This site asks a binder to handle charge and grease together. Its helices mix arginines and glutamates with small aliphatic side chains, and an adjoining loop offers backbone polar groups, all of which need suitable partners once water is displaced.

The target is a zinc-finger domain-containing protein from Myxococcia, possibly a single domain of it: MMRLRDEQVRSLLNASRETRDVEIDCDDFLSLMAEYAEVRAEGRAVPEGLEKACAHERLCASCREELAALVEIVSGARR

The starting binder is an antibody Fv: VH: QVQLQESGAEVMKPGASVKISCKATGYTFTIYYTEWVKQRPGHGLEWIGEISPQNGKPYYNEKFKGKATFTADTSSNTAYMQLSSLTSEDSAVYYCARLFTVMDYWGQGTTLTVSS VL: DIELTQSPATLSVTPGDSVSLSCRASQSVDKYLHWYQQKSHESPRLLIKYASRLESGIPSRFSGSGSGTDFTLSINSVETEDFGMYFCQQSQQLPYTFGGGTKLEIK

This is the structural model for those sequences.
Amino acid sequence: MMRLRDEQVRSLLNASRETRDVEIDCDDFLSLMAEYAEVRAEGRAVPEGLEKACAHERLCASCREELAALVEIVSGARR
Amino acid sequence: QVQLQESGAEVMKPGASVKISCKATGYTFTIYYTEWVKQRPGHGLEWIGEISPQNGKPYYNEKFKGKATFTADTSSNTAYMQLSSLTSEDSAVYYCARLFTVMDYWGQGTTLTVSS
Amino acid sequence: DIELTQSPATLSVTPGDSVSLSCRASQSVDKYLHWYQQKSHESPRLLIKYASRLESGIPSRFSGSGSGTDFTLSINSVETEDFGMYFCQQSQQLPYTFGGGTKLEIK
């Protein structure tokens, strides 16, 4: 039964990390923006590592505007 | 070219539900959010909410939570809005629009009439 | 919610006149203010985005200015096809909101 306590501890730590990292600021978004712009330009589903970027652009008009400009560049480069 | 084609006018009784469709053509459906907007005669425009094309997650204006439900079908490039428990206050024209940062293309509108 | 107040409610003009339509926000929307035209029995049409950026395909007689809380849509030398409703809309924060509209009508 020893291993059940370790798994319980890991589960609690993961849940705690997830609740603390629900939102990101604009600087954090900028660090993810290149990868996120490729996802948006291709119309792909948002990978788990980029869900906070997806949430941020709904809340921040300036970051959404910068994202749109980058998506346009990425889309043009793929042509 | 870019077009959002909405379903046709509906006449409904109070208490019923209705599902309005918005079919996208001429652009990649999954790049743009689909927005829903209400317009009553003699009233302005009200933003109902949007659905994310990437993950299907909706965002609702608090005023419309419980009234509107958004879905999208990426295989048919079609967004849907269901309105439940209809009342005369739901009689309006309903638009869909696409958005990356601004609502640049709009559907033709769906007129809903709710009467006894 | 950010309230947008448009004035005047109705503006009666003769073709050839130049006009300005006002939109005032209850709090700053920075430049994230957009203008739409809606003619009778039609859907809204985007005219101006980001306060002052003319949308592709819109005649250059339309222009926008302002930032923060006070915004203006200007039409230089109104043409007969310009009559209809004009709405401002903010995208600074959710929920997005619209002004009540200004009706531009022939005198």
């Amino acid at each position: 039964m020893m291993r059940l306590r370790d798994e319980q501890v890991r589960s609690l730590l993961n849940a705690s990390r997830e609740t603390r990292d629900v939102e990101i600021d604009c600087d954090d978004f900028l660090s993810l923006m290149a990868e996120y712009a490729e996802v948006r330009a291709e119309g792909r589903a948002v990978p788990e590592g980029l869900e906070k970027a997806c949430a941020h652009e709904r809340l921040c008009a300036s970051c959404r505007e910068e994202l749109a400009a980058l998506v346009e560049i990425v889309s043009g480069a793929r042509r | 070219q870019v077009q959002l084609q909405e379903s046709g006018a509906e006449v409904m009784k109070p208490g019923a539900s209705v599902k309005i469709s918005c079919k996208a053509t001429g652009y990649t459906f999954t790049i743009y959010y689909t927005e829903w907007v209400k317009q009553r005669p003699g009233h302005g425009l009200e933003w109902i909410g949007e659905i994310s094309p990437q993950n299907g997650k909706p965002y609702y204006n608090e005023k419309f939570k419980g009234k509107a439900t958004f879905t999208a079908d990426t295989s048919s490039n079609t967004a849907y809005m269901q309105l439940s428990s209809l009342t005369s206050e739901d009689s309006a024209v309903y638009y869909c629009a696409r958005l990356f940062t601004v609502m640049d293309y709009w559907g033709q509108g769906t007129t809903l009439t709710v009467s006894s | 919610d950010i309230e947008l107040t448009q004035s005047p409610a109705t503006l009666s003009v003769t073709p050839g006149d130049s006009v300005s339509l006002s939109c005032r926000a209850s709090q700053s929307v920075d430049k994230y203010l957009h203008w739409y035209q809606q003619k009778s029995h039609e859907s809204p049409r985007l005219l101006i985005k980001y306060a002052s950026r003319l949308e592709s395909g819109i005649p250059s007689r339309f222009s926008g200015s302002g930032s923060g809380t006070d915004f203006t849509l200007s039409i230089n030398s109104v043409e007969t096809e310009d009559f209809g409703m004009y709405f401002c809309q903010q995208s600074q924060q959710l929920p997005y909101t619209f002004g009540g509209g200004t009706k531009l009508e022939i005198k």

Binder residues carry H: or L: for the heavy or light chain, and target residues have no prefix. Numbering is sequential along each chain. Each round modifies the template, the best design so far. All structures and outcomes here are model predictions, not experimental results.

## Round 1: H:Q54D/L:Y32H

H:Gln54 in CDR-H2 rests against Val46, while L:Tyr32 in CDR-L1 covers Ala61, Ser62 and Glu65 and hydrogen-bonds to that glutamate. With H:Q54D/L:Y32H applied, predicted binding is greatly reduced. No reliable complex emerges, so either the new charge or the smaller ring could be responsible.

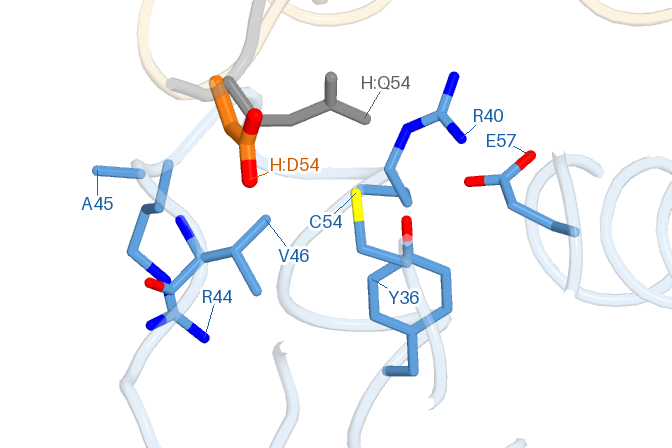
H:Q54D overlaid on the template's pose near Arg40, Arg44 and Val46, with the old side chain gray, the new one orange and target residues blue. Dashes in these pictures mark polar contacts in a single prediction; some don't hold up in repeat predictions, and the text doesn't count them.

## Round 2: H:F100L/L:K31N

H:Phe100 in CDR-H3 sits among Arg40, Leu67, Ala68 and Val71, and L:Lys31 in CDR-L1 forms a salt bridge with Glu65. Under H:F100L/L:K31N, modelled binding is far worse, and the binder's placement is uncertain. Shrinking a hydrophobic contact and removing a charge pair are both plausible costs.

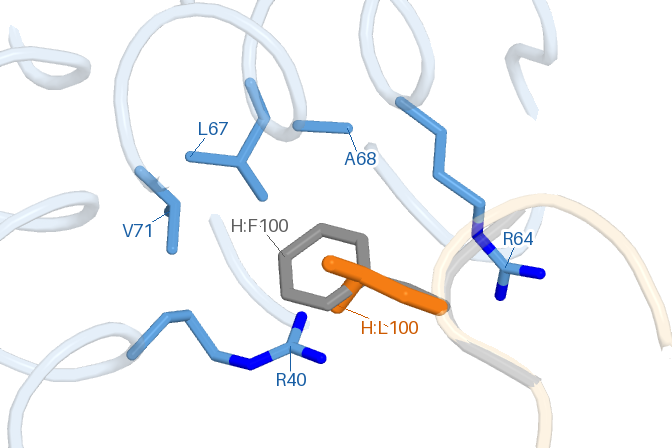
H:F100L overlaid on the template's pose, with Arg40, Leu67, Ala68 and Val71.

## Round 3: H:P58E/L:S91R

H:Pro58 in CDR-H2 only grazes Arg58, as L:Ser91 in CDR-L3 does Ala61. Making H:P58E/L:S91R is expected to compromise binding severely. There is no dependable structure to explain this, though losing proline's rigidity or crowding in an arginine might disturb the loops.

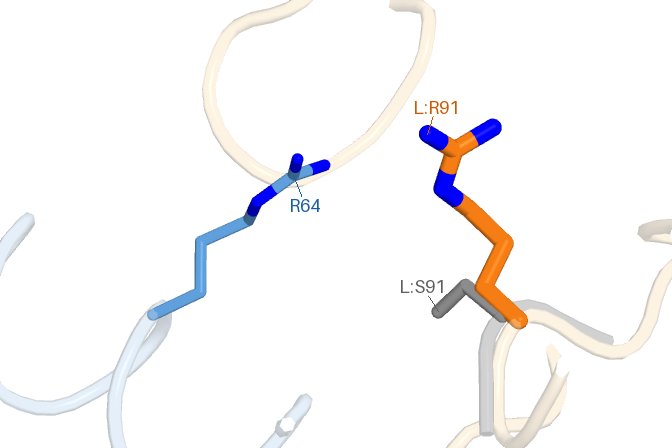
L:S91R overlaid on the template's pose, with Arg64.

## Round 4: H:T101I/L:Y50V

Consider H:T101I/L:Y50V, which replaces a CDR-H3 threonine lying against Arg64 and a CDR-L2 tyrosine lying against Glu65. It hurts predicted binding badly and leaves no convincing bound arrangement. Both substitutions remove a hydroxyl beside charged residues, which may suit this polar patch poorly.

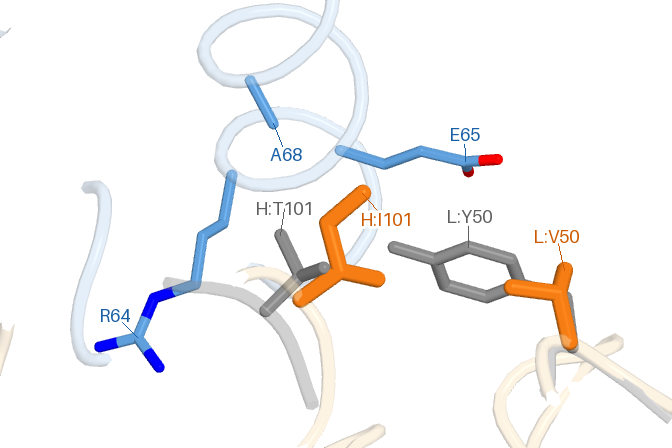
H:T101I/L:Y50V overlaid on the template's pose, with Arg64, Glu65 and Ala68.

## Round 5: H:L99S

H:Leu99 in CDR-H3 makes only marginal contact with Arg64. Carrying H:L99S, the binder is predicted to bind better than the starting design, and it becomes the template.

The serine has no stable target contact, but H:Tyr33 gains a hydrogen bond to Glu57, and the H:Phe100 backbone gains one to Arg64. The benefit seems indirect: a smaller residue may let its neighbours settle against the helices.

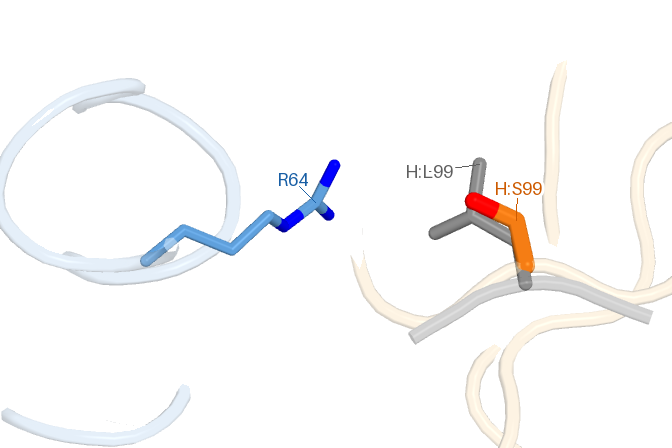
H:L99S beside Arg64.

## Round 6: L:Y50H

L:Tyr50 leans on Glu65. L:Y50H leaves the modelled binder neither appreciably tighter nor looser, so the template stays. The histidine scarcely reaches Glu65, while H:Phe100 picks up contact with Arg64. Either the tyrosine's contact is worth little or the two changes offset each other.

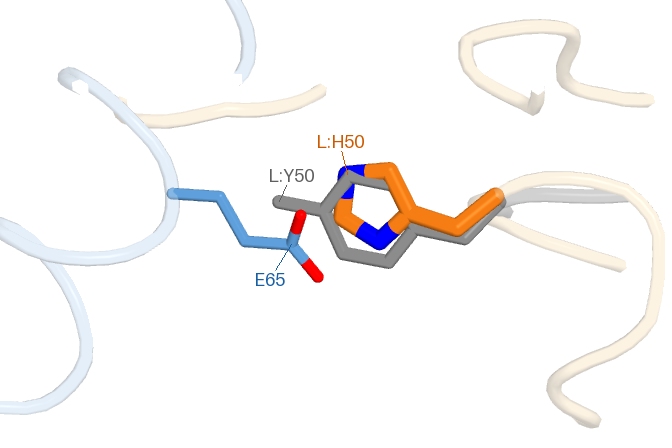
L:Y50H beside Glu65.

## Round 7: H:Q54N/L:S91Q

H:Gln54 now lies against Arg40 and Val46, and L:Ser91 skims Ala61. With H:Q54N/L:S91Q applied, predicted binding is enhanced, and both substitutions join the template.

H:Asn54 keeps the Val46 contact and hydrogen-bonds to Arg40, while L:Gln91 brushes Ala61 and Arg64. H:Glu50 loses its packing against Arg58 and a salt bridge to Arg64. The shorter amide at H:54 may fit better, but neither substitution is tested alone.

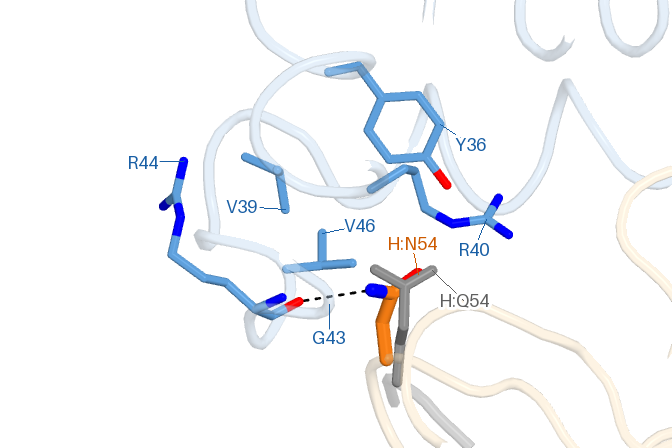
H:Q54N with Arg40, Gly43, Arg44 and Val46.

## Round 8: H:I31Y/L:L94E

H:Ile31 in CDR-H1 touches Ala41 and hydrogen-bonds through its backbone to Arg40. L:Leu94 in CDR-L3 rests on Arg58. Under H:I31Y/L:L94E, computed binding is far worse.

H:Tyr31 keeps the old contacts and adds hydrogen bonds to Ser75 and the Ala41 backbone, L:Glu94 forms a salt bridge with Arg58, and H:Tyr33 loses contact with Arg64. These mostly attractive changes do not explain the result, though burying polar groups may cost more than their new bonds repay.

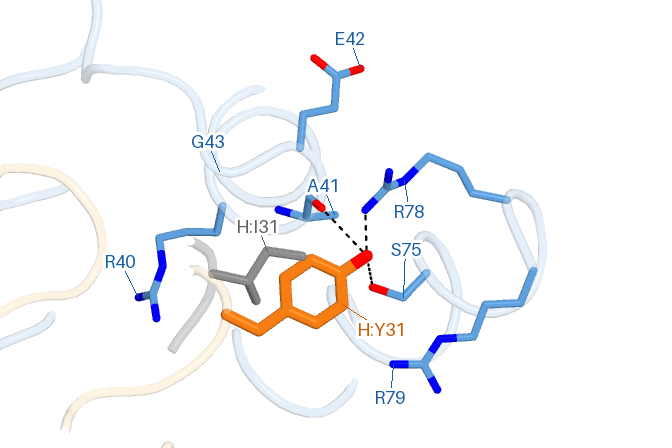
H:I31Y with Arg40, Ala41 and Ser75.

## Round 9: H:S52F/L:Y50H

H:Ser52 in CDR-H2 hardly reaches Cys54, and L:Tyr50 still lies against Glu65. Making H:S52F/L:Y50H is expected to improve binding, and the pair is carried forward.

H:Phe52 packs against Arg40 and Cys54, while L:His50 only grazes Glu65. H:Glu50 regains its packing against Arg58, and the H:Lys57 backbone hydrogen-bonds to that arginine. H:Asn54 trades its Arg40 bond and Val46 packing for a hydrogen bond to the Val46 backbone. Since L:Y50H alone is neutral on an earlier template, the phenylalanine probably supplies the gain by filling space that serine leaves open.

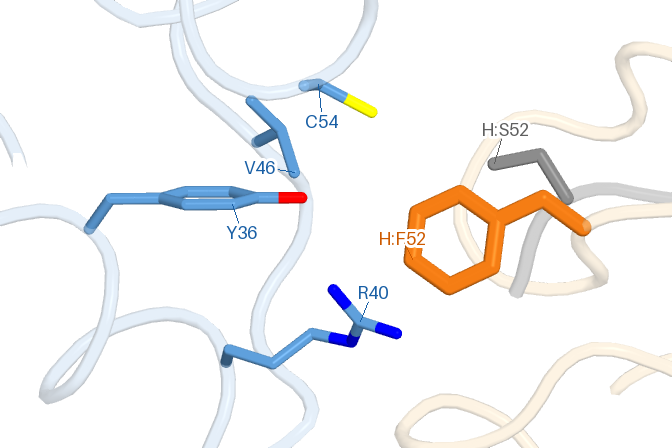
H:S52F with Tyr36, Arg40, Val46 and Cys54.

## Round 10: H:T28L/H:N54D

Take H:T28L/H:N54D, where the CDR-H1 threonine brushes Gly43 and the asparagine hydrogen-bonds to the backbones of Arg44 and Val46. It hurts predicted binding greatly, with no trustworthy placement on the target. Aspartate lacks the amide's donor group and may face backbone carbonyls unfavourably, although the leucine could also contribute.

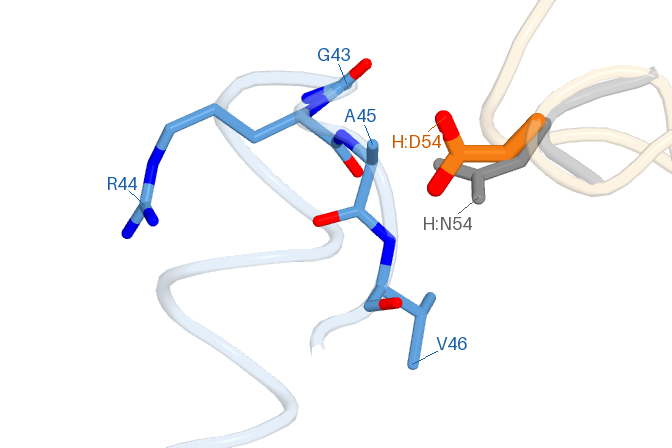
H:N54D overlaid on the template's pose, with Gly43, Arg44, Ala45 and Val46.

## Round 11: L:L94E

In this template, L:Leu94 lightly touches Arg58 and Leu59. Carrying L:L94E alone, the binder is predicted to bind far worse.

The salt bridge to Arg58 forms again, and H:Tyr59 gains contact with that arginine. However, Arg58 loses its H:Glu50 packing and H:Lys57 backbone bond, and H:Tyr33 no longer packs against Glu57. The new acid may draw Arg58 out of a better arrangement. It could also account for round 8, leaving the effect of H:I31Y unknown.

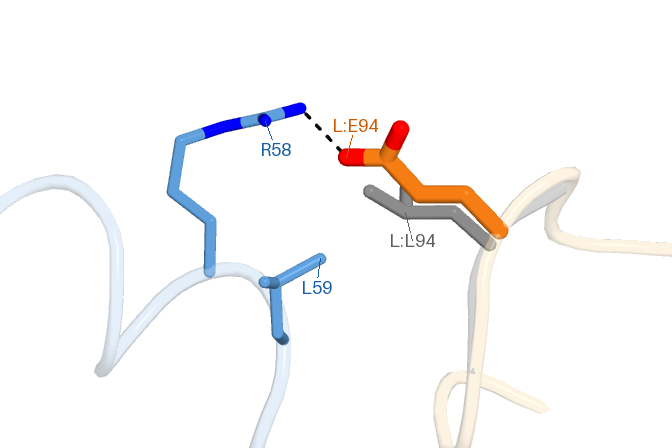
L:L94E with Arg58 and Leu59.

## Round 12: H:N54D/L:H50R

H:Asn54 holds the target loop's backbone, and L:His50 sits at the fringe of Glu65. H:N54D/L:H50R makes the modelled binder much looser than the template, without a well-defined complex. Every variant with H:Asp54 fares badly despite different accompanying substitutions, which implicates the aspartate without isolating it.

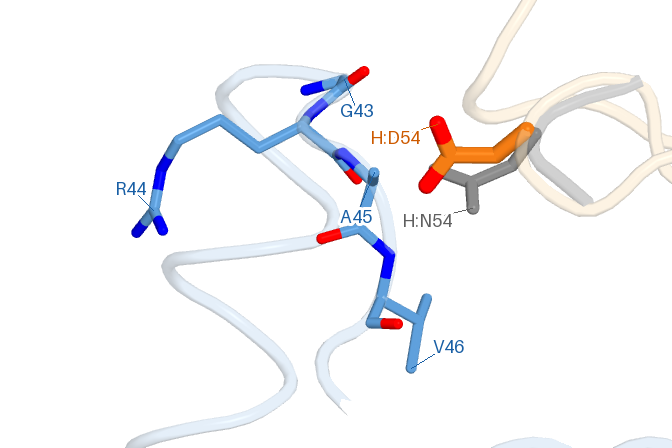
H:N54D overlaid on the template's pose, beside target residues Gly43 to Val46.

## Round 13: H:F100L/L:R53H

H:Phe100 contacts Arg40, Arg64, Leu67, Ala68 and Val71, and its backbone bonds to Arg64. L:Arg53 in CDR-L2 just reaches Glu65. With H:F100L/L:R53H applied, predicted binding is reduced.

The leucine keeps the backbone bond but packs only against Ala68, and L:His53 has no lasting contact. H:Ile31 gains packing against Arg40, while H:Thr30 loses its packing against Gly43. Losing the broad aromatic surface is the likelier cause, consistent with round 2, though neither round separates it from its partner.

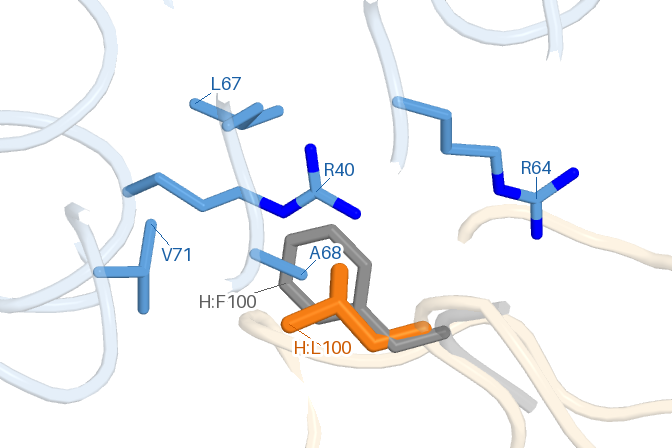
H:F100L with Arg40, Arg64, Leu67, Ala68 and Val71.

## Round 14: H:T101R/L:Y32N

H:Thr101 lies against Arg64 and Glu65, and L:Tyr32 retains its contacts with Ala61, Ser62 and Glu65. Under H:T101R/L:Y32N, computed binding is far worse, and the bound geometry is unresolved. The arginine may crowd or repel Arg64, and asparagine is probably too short to replace the tyrosine.

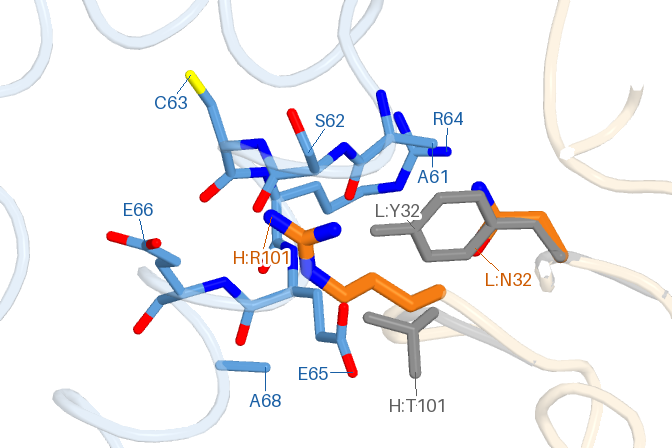
H:T101R/L:Y32N overlaid on the template's pose, with Ala61, Ser62, Arg64 and Glu65.

## Round 15: H:I51T/H:T101F

H:Ile51 in CDR-H2 skims Arg58, and H:Thr101 sits against Arg64 and Glu65. Making H:I51T/H:T101F is expected to compromise binding severely.

H:Thr51 has no persistent contact, and H:Phe101 meets Ala68 instead of the threonine's partners. H:Phe52 gains contact with Val46 and L:His50 bonds to Glu65, but the hydrogen bonds from H:Thr30 to Gly43 and H:Asn54 to Val46 disappear, as does H:Glu50's packing against Arg58. The bulky ring may shift the whole binder, though H:I51T could share the blame.

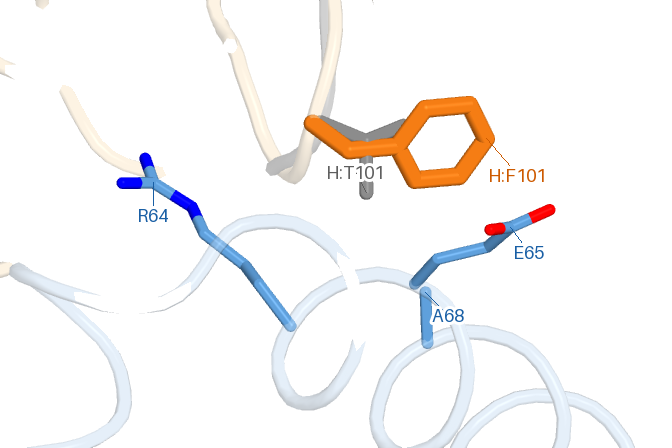
H:T101F with Arg64, Glu65 and Ala68.

## What the target wants

The best design is the round 9 template, H:S52F/H:Q54N/H:L99S/L:Y50H/L:S91Q. It is predicted to bind far better than the start, with a confidently modelled interface.

Its sequence is: VH: QVQLQESGAEVMKPGASVKISCKATGYTFTIYYTEWVKQRPGHGLEWIGEIFPNNGKPYYNEKFKGKATFTADTSSNTAYMQLSSLTSEDSAVYYCARSFTVMDYWGQGTTLTVSS VL: DIELTQSPATLSVTPGDSVSLSCRASQSVDKYLHWYQQKSHESPRLLIKHASRLESGIPSRFSGSGSGTDFTLSINSVETEDFGMYFCQQQQQLPYTFGGGTKLEIK

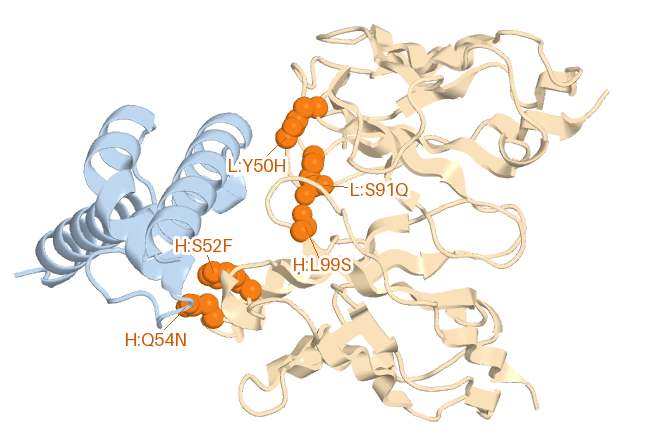
The final complex, with the target pale blue, the binder pale orange and side chains that differ from the start as orange spheres.

The predictions favor aromatic rings against the helices: H:Phe100 on the patch around Leu67, Ala68 and Val71, H:Phe52 against Arg40 and Cys54, and H:Tyr33 and L:Tyr32 hydrogen-bonding to Glu57 and Glu65. They favor neutral hydrogen-bonding side chains, H:Thr30 and H:Asn54, along the target loop's backbone, and small polar residues at H:99 and H:101. The best model also pairs H:Glu50 with Arg58 and L:Lys31 with Glu65, and it engages the target's arginines through the backbones of H:Ile31, H:Lys57, H:Phe100 and L:Gln91. Either tyrosine or histidine serves at L:50.

The clearest thing to avoid is glutamate at L:94. Aspartate at H:54, leucine at H:100, larger residues at H:101 and smaller ones at L:32 are also disfavored, though only ever tested alongside another substitution. On this arginine-rich surface, the predictions favor close packing and backbone hydrogen bonds over additional acids.